# Designing a minibinder against RsfS

The target is the ribosomal silencing factor RsfS from Bacteroidota.

Target sequence: MIRAKVRKVNPTSTKTLVECIVKGILEKKGLEIVTLDLAKINSTICDSFVICHGTSRTHVVALADSVEEIVKKEVGLMPRRKEGTSNGEWVLLDYMDVVVHVFQEPIRHFYKLEALWADAPRTQVVDI

Starting binder sequence: QLKPKVDETFLKIAKVQFRKALEKYYDDEDEIDKIIEELLEAIKEGGEEAAQKALKFIKDLKIQ

Predicted complex (target, then binder):
């Protein structure tokens, strides 16, 4: 059975892209996965943030790599920009409409990115 | 060891976010680069408070 996603003219809605990103994070056991709906507050940066953390520099890099692999495989996208993989404290993947932030936990709490964007609707993803 | 300061990693991340926000308003990459360098220098001088203000500037950047 052929499904509509194979025929999409715009291959990536924000929702589909966020779902693929979350799948990549879950595949490598990313922690405290949060999505922020920046479109609801009319941000000019992007439509959504996806934020999570890992337990080590190596774990953070593995999370970022997993996201890239799954998004490329399932959506056919590479990040427009990527930063922070050499250090592994805070990795940013820019998918244009969605920006992914993968932190080490202390770095996440130091910069308080979620508090800055607290006016955006927030969803915490539960891994059951 | 926790590093609660503006460091090279933060500056690289901020640069990407600044460029992403500025590209919505400016077409000239050299102009964008110039603005980014000015913002990064301000962050280096101002430390943690400047970093938080710079993130807020990016958040609030809109066509006025």
């Amino acid at each position: 059975m052929i499904r509509a996603k194979v025929r999409k003219v715009n291959p990536t809605s924000t929702k589909t892209l966020v779902e693929c990103i979350v799948k990549g994070i879950l595949e490598k056991k990313g922690l405290e996965i949060v999505t922020l709906d920046l479109a609801k507050i009319n941000s000019t940066i992007c439509d959504s943030f996806v934020i999570c953390h890992g337990t080590s520099r190596t774990h953070v890099v593995a999370l970022a790599d997993s996201v890239e692999e799954i998004v490329k495989k399932e959506v056919g996208l590479m990040p427009r920009r990527k930063e922070g993989t050499s250090n592994g404290e805070w990795v940013l993947l820019d998918y244009m409409d969605v920006v992914v932030h993968v932190f080490q936990e202390p770095i996440r709490h130091f910069y308080k990115l979620e508090a800055l964007w607290a006016d955006a609707p927030r969803t915490q993803v539960v891994d059951i | 060891q926790l590093k609660p300061k503006v460091d090279e990693t933060f500056l690289k991340i901020a640069k990407v976010q600044f460029r992403k926000a500025l590209e919505k308003y400016y077409d000239d990459e050299d102009e964008i680069d110039k603005i980014i360098e000015e913002l990064l220098e301000a962050i280096k001088e101002g430390g943690e408070e400047a970093a938080q203000k710079a993130l807020k500037f990016i958040k609030d950047l809109k066509i006025q």

All structures and outcomes here are computed predictions, not laboratory measurements.

## Variant 1

Might the variant with T9N, K12A, E48L and Q52Y be expected to bind more poorly? No; it should bind better, and we keep all four changes.

In the binder's first helix, Asn9 trades threonine's hydrogen bond to target Asn87 for one to the backbone of target Trp90. In the third helix, Leu48 rests against target Tyr111, where glutamate met Phe110. Leucine plausibly suits this aromatic patch better than a charge does, but no single change can take the credit.

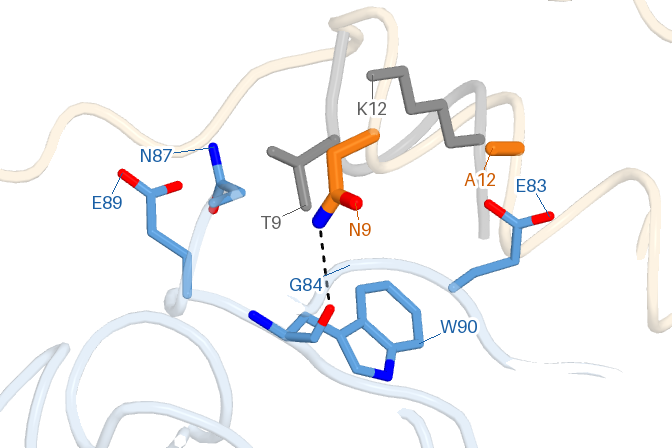
T9N and K12A near target Glu83, Asn87 and Trp90, with old side chains gray, new ones orange and target residues blue. Only one of the repeated predictions is pictured each time, with dashes for its possible hydrogen bonds; some don't hold up in repeat predictions, and the text doesn't count them.

## Variant 2

Is the effect of K24N and K59L on affinity positive, negative or null? Negative, by prediction, so neither stays.

Binder Lys59 forms a salt bridge with target Asp119 and a hydrogen bond to the backbone of target Leu116. Leucine lies against target Ile45 and Trp117 but can make neither polar link, a likely cost. Binder Asn24 keeps lysine's contact with target Thr44 and adds a hydrogen bond there.

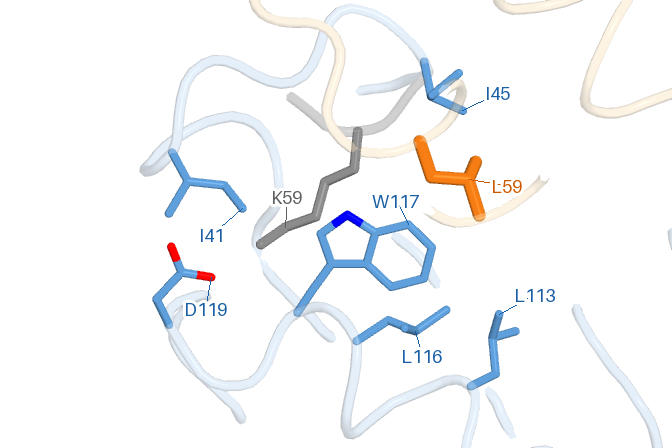
K59L beside target Ile45, Leu116, Trp117 and Asp119.

## Variant 3

Is N9T with K59R an upgrade over the best design so far? No, it is a predicted downgrade, and we drop it.

Back as threonine, binder residue 9 loses its hydrogen bond to target Trp90 and only grazes that region. Binder Arg59 keeps lysine's polar links but no longer nestles against target Leu116. Either change could be responsible.

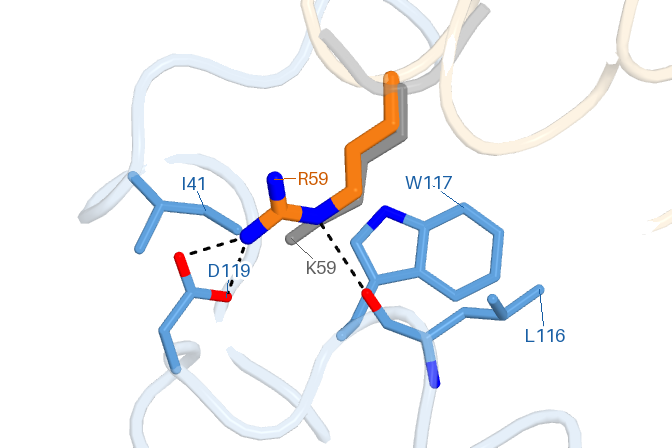
K59R near target Ile41, Leu116, Trp117 and Asp119.

## Variant 4

What do A21G and K56Q do to affinity? They are predicted to raise it, and both carry forward.

Binder Ala21 only brushed target Thr44, whereas Gly21 hydrogen-bonds to it through the backbone, perhaps because losing the methyl group allows a closer approach. Binder Gln56 settles against target Leu116, which lysine hardly reached. The binder's tail also gains contacts with target Asn42 and Thr44.

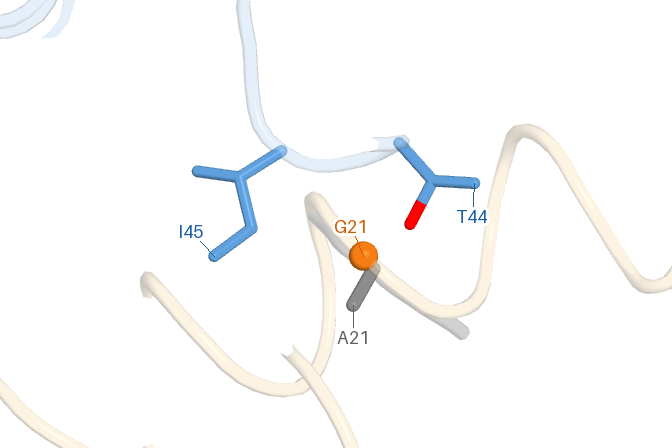
A21G beside target Thr44 and Ile45.

## Variant 5

Can anyone tell me whether L2P, P4G, I43V and Y52K are likely to hurt the interaction? No, predicted binding stays about the same, and we do not adopt them.

Binder residues 2 and 4 let go of target Ile107, Phe110 and Tyr111, and Lys52 lacks tyrosine's hydrogen bond to target Tyr111. Binder residue 43 has no lasting target contact either way. New contacts from binder Lys5 and Arg19 may offset the losses.

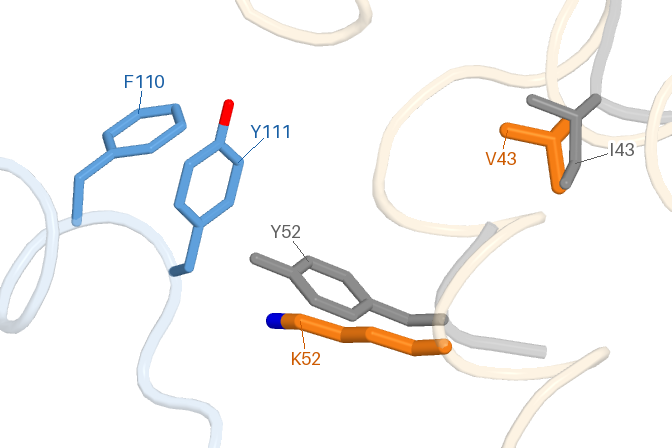
Y52K and I43V, with target Phe110 and Tyr111.

## Variant 6

Might K59R alone be expected to weaken binding? Yes, poorer binding is expected, so lysine stays.

Arginine preserves the salt bridge to target Asp119, but its close fit against target Leu116 is gone, and binder Ile63 loses its hold on target Asn42 and Ser43. Charge alone seems insufficient: the bulkier guanidinium group may unsettle the neighboring tail.

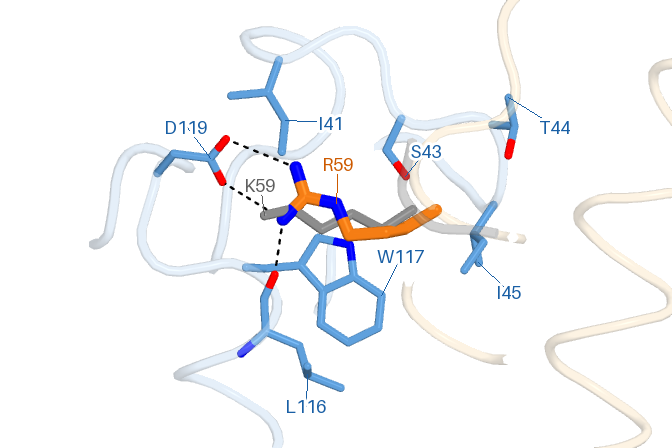
K59R among target Ser43, Leu116, Trp117 and Asp119.

## Variant 7

Is the effect of Q17L and I63M on affinity positive, negative or null? Positive in the model, and both join the best design so far.

Binder Gln17 only skimmed a largely nonpolar patch on the target's sheet. Leu17 sits against Phe49, Leu92 and His101 there, plausibly a better match than a polar amide. Binder Met63 adds a backbone hydrogen bond to target Asn42 while giving up contact with Ser43, so it may contribute too.

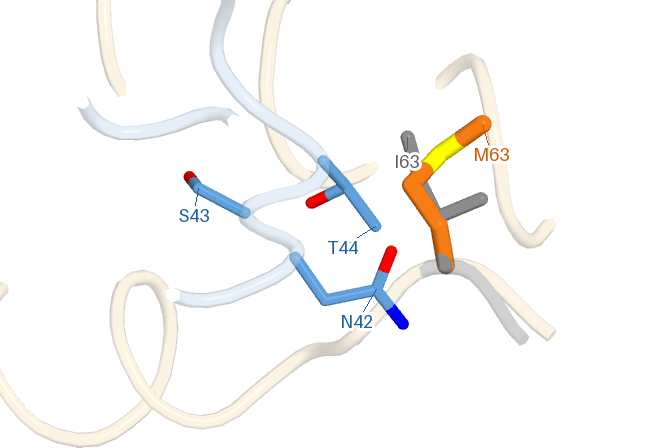
I63M beside target Asn42, Ser43 and Thr44.

## Variant 8

Is D7S with K59R an upgrade for binding? No, it is a computed downgrade, and we keep neither.

Binder Ser7 removes a negative charge near target Glu89 and gains a backbone hydrogen bond to target Tyr111, which both look helpful. But binder Gly21, Leu61 and Met63 lose contacts with the target loop holding Asn42 and Thr44. Given variant 6, arginine is the likelier cause.

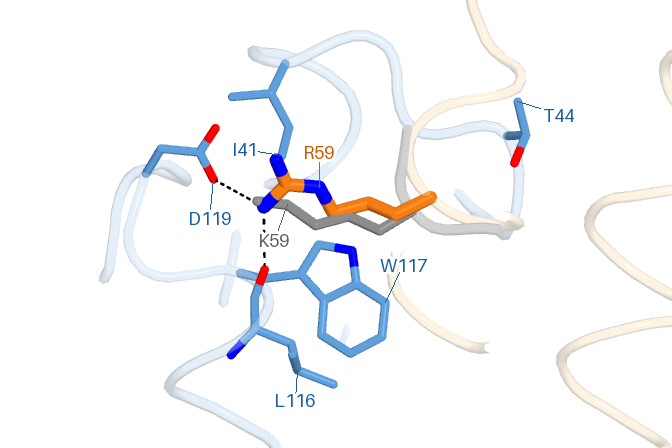
K59R near target Thr44, Leu116, Trp117 and Asp119.

## Variant 9

What do K5A and D7G do to affinity? Nothing meaningful; predicted affinity holds steady, and the best design so far stands.

Binder Lys5 was only grazing target Tyr111, and binder Asp7 sat near the like charge of target Glu89. Neither replacement keeps a lasting contact. Removing that apparent repulsion brings no net gain, which suggests it costs little.

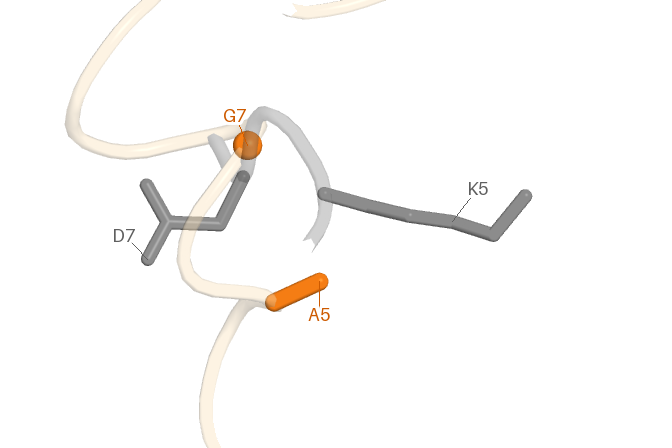
K5A and D7G, with the old binder laid onto the new pose and no target residue close enough to draw.

## Variant 10

Could you tell me whether F10L and A12H are likely to hurt the interaction? Yes, they are predicted to, so we discard them.

Binder Leu10 still meets target Trp90 and Tyr111, and binder residue 12 remains at the fringe of target Glu83. The binder's tail loses some contact, but little else explains the result. Possibly phenylalanine's broad ring fits those aromatic partners better.

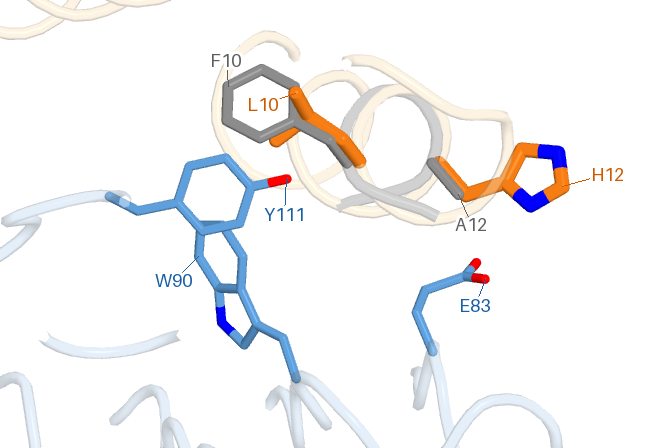
F10L and A12H with target Glu83, Trp90 and Tyr111.

## Variant 11

Might the variant with I13Y and L55I be expected to bind more poorly? Yes, far poorer binding is expected, and we reject it.

Binder Ile13 lies on target Trp90 and Leu92. Tyrosine also reaches target Glu83 and Gly84 and bonds to the Trp90 backbone, while binder Asn9 loses its own bond there. Binder Ile55 adds target Trp117 to leucine's contact with Leu116. More contact need not mean a better fit: the large ring may crowd its site.

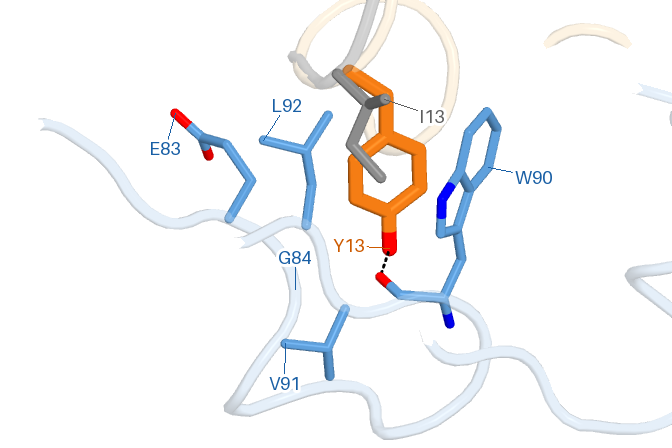
I13Y among target Glu83, Gly84, Trp90 and Leu92.

## Variant 12

Is the combined effect of K3M, A12Y, K62S and M63T positive, negative or null? Negative for predicted affinity, so none is kept.

Binder residues 3 and 12 make little or no contact either way. In the binder's tail, Lys62 and Met63 were hydrogen-bonded to target Ile41 and Asn42. Ser62 bonds to target Thr44 instead, and Thr63 touches target Ile41 and Ser43. This rearranged grip may suit the loop less well.

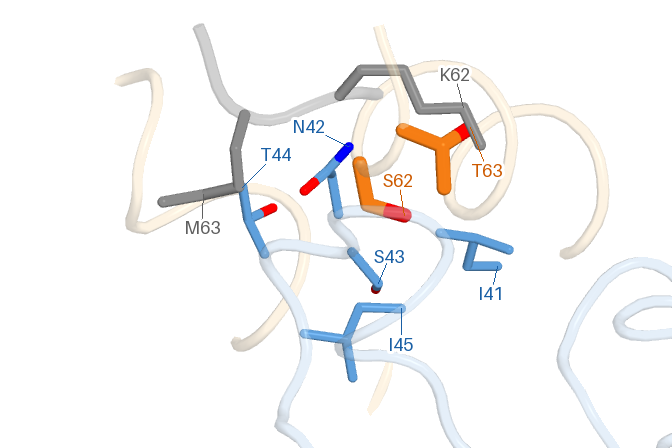
K62S and M63T along target Ile41 to Ile45, with the old binder laid onto the new pose.

## Variant 13

Is K59R alone an upgrade, now that the binder carries Leu17 and Met63? No, it is again a predicted downgrade, and lysine remains.

Arginine still pairs with target Asp119, but binder Gly21, Leu61 and Lys62 lose contacts with target Thr44 or Ile41. As in variant 6, the cost appears to spread to the target's nearby loop.

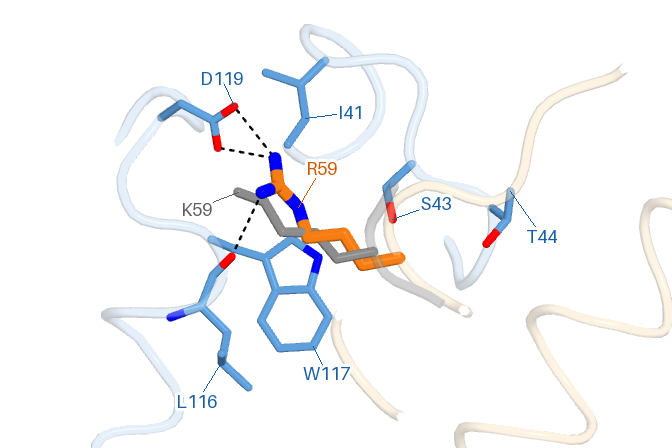
K59R with target Ile41, Thr44, Trp117 and Asp119.

## Variant 14

What do N9Q, I13V, L48K and Q56V do to affinity? They lower it sharply in the prediction, and all are dropped.

Binder Gln9 bonds to target Asn87 instead of the Trp90 backbone. Binder Lys48 brings a charge to the aromatic patch and loses target Tyr111, as does the hydrogen bond from binder Tyr52. Both valines hold or extend their predecessors' contacts. Undoing interactions gained in variant 1 may matter, though we cannot divide the blame.

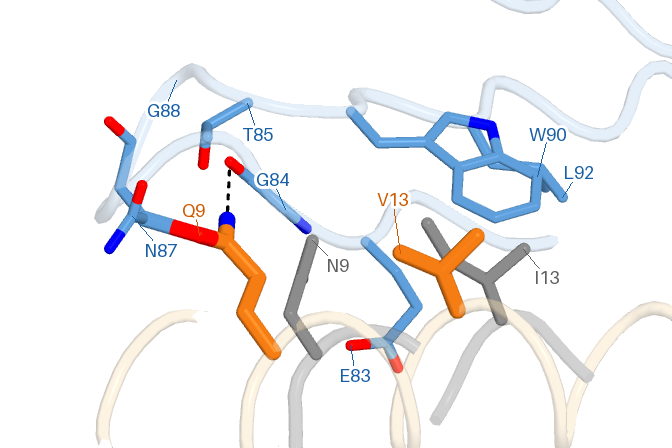
N9Q and I13V near target Gly84, Asn87, Trp90 and Leu92.

## Variant 15

Would you say A14M is likely to hurt the interaction? No, it is predicted to help, and we keep it.

Binder Ala14 had no lasting target contact, while methionine reaches target Trp90. This change comes alone, so it earns the credit, probably because its flexible, nonpolar chain covers more of the indole ring. The gain comes despite some lost contacts at binder Lys59, Leu61 and Met63.

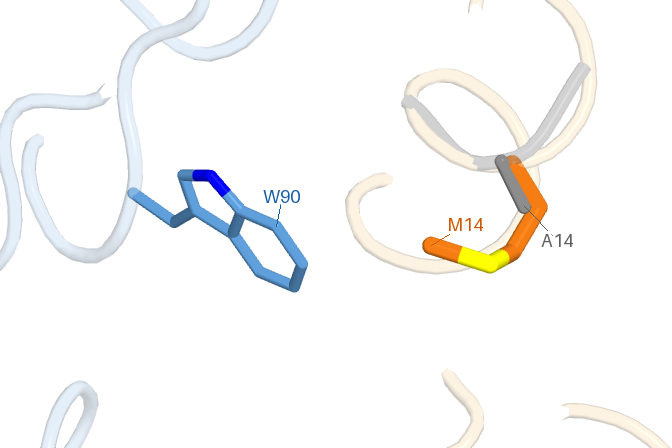
A14M beside target Trp90.

## Variant 16

Might I58M with K59H be expected to weaken binding? Yes, poorer binding is expected, so neither carries forward.

Binder His59 touches target Ile41 and Trp117 but, being shorter and mostly neutral, plausibly cannot sustain lysine's links to target Asp119 and the Leu116 backbone; both vanish. Binder Met58 also gives up isoleucine's contact with target Ile45.

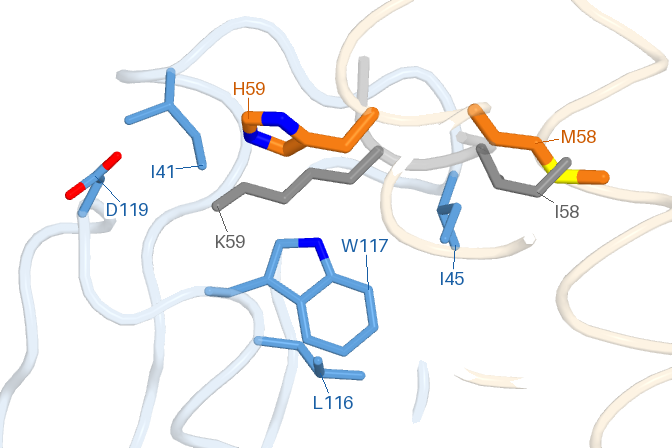
K59H and I58M near target Ile41, Ile45, Trp117 and Asp119.

## Variant 17

Is the effect of P4W, K5H, V16Q and Y52L positive, negative or null? Negative for computed affinity, and we set them aside.

Binder Trp4 gains a hold on target Phe110 and Tyr111, but His5 loses the one lysine had, and Leu52 lacks tyrosine's hydrogen bond to target Tyr111. Polar Gln16 in the binder loses valine's contact with target Leu92. The losses apparently outweigh the gain.

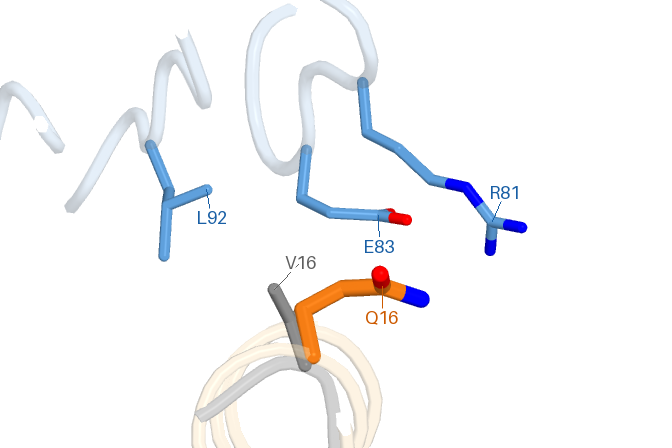
V16Q beside target Arg81, Glu83 and Leu92.

## Variant 18

Are A12K, Y52K, K59R and M63I an upgrade over the best design so far? No, they are a predicted downgrade and are not kept.

Binder Lys12 touches target Glu83 as alanine did, and Arg59 retains lysine's links. However, binder Lys52 loses the bond to target Tyr111, and binder Ile63 releases target Asn42 and Thr44. These losses may add to the penalty seen earlier with arginine alone.

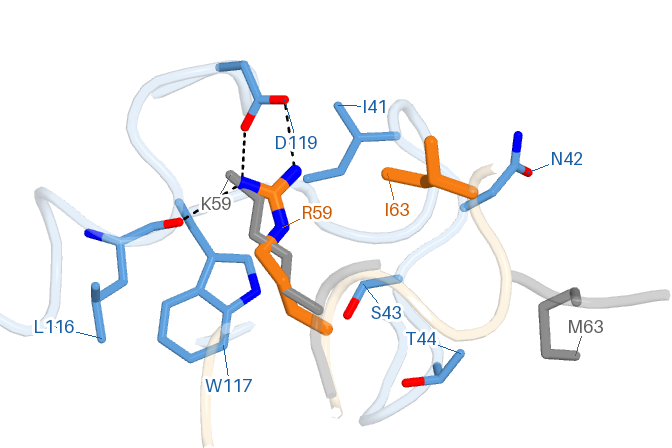
K59R and M63I with target Asn42, Thr44, Trp117 and Asp119.

## What this target wants from a binder

The overall best is variant 15, predicted to bind far better than the start. It carries T9N, K12A, A14M, Q17L, A21G, E48L, Q52Y, K56Q and I63M.

Final sequence: QLKPKVDENFLAIMKVLFRKGLEKYYDDEDEIDKIIEELLEAIKEGGLEAAYKALQFIKDLKMQ

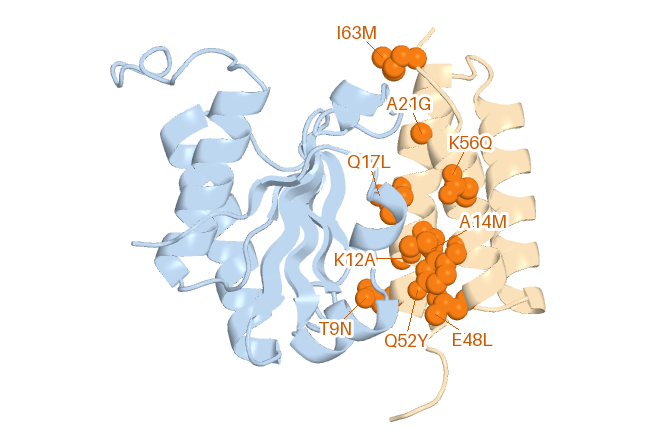
The whole final complex, with the target pale blue, the binder pale orange and side chains that differ from the start as orange spheres.

The predictions favor a nonpolar face on the binder's first helix, with Phe10, Ile13, Met14, Val16 and Leu17 covering the target around Trp90 and Leu92. Polar links flank it: binder Asn9 bonds to the target backbone, while binder Lys20 and Glu23, never varied, pair with target Asp94 and Arg80.

On the binder's third helix, they favor nonpolar Leu48 and hydrogen-bonding Tyr52 at target Tyr111, and specifically lysine at 59, facing target Asp119. The target loop from Ile41 to Ile45 is held by the binder's small Gly21, nonpolar Ile58, and tail residues Lys62 and Met63.

They disfavor arginine at binder position 59 and, less certainly, leucine or histidine there, a bulky ring at 13, a charge at 48, and short polar residues at 62 and 63. Only A14M and K59R were tried alone, so the other preferences are inferences from grouped changes and modelled contacts.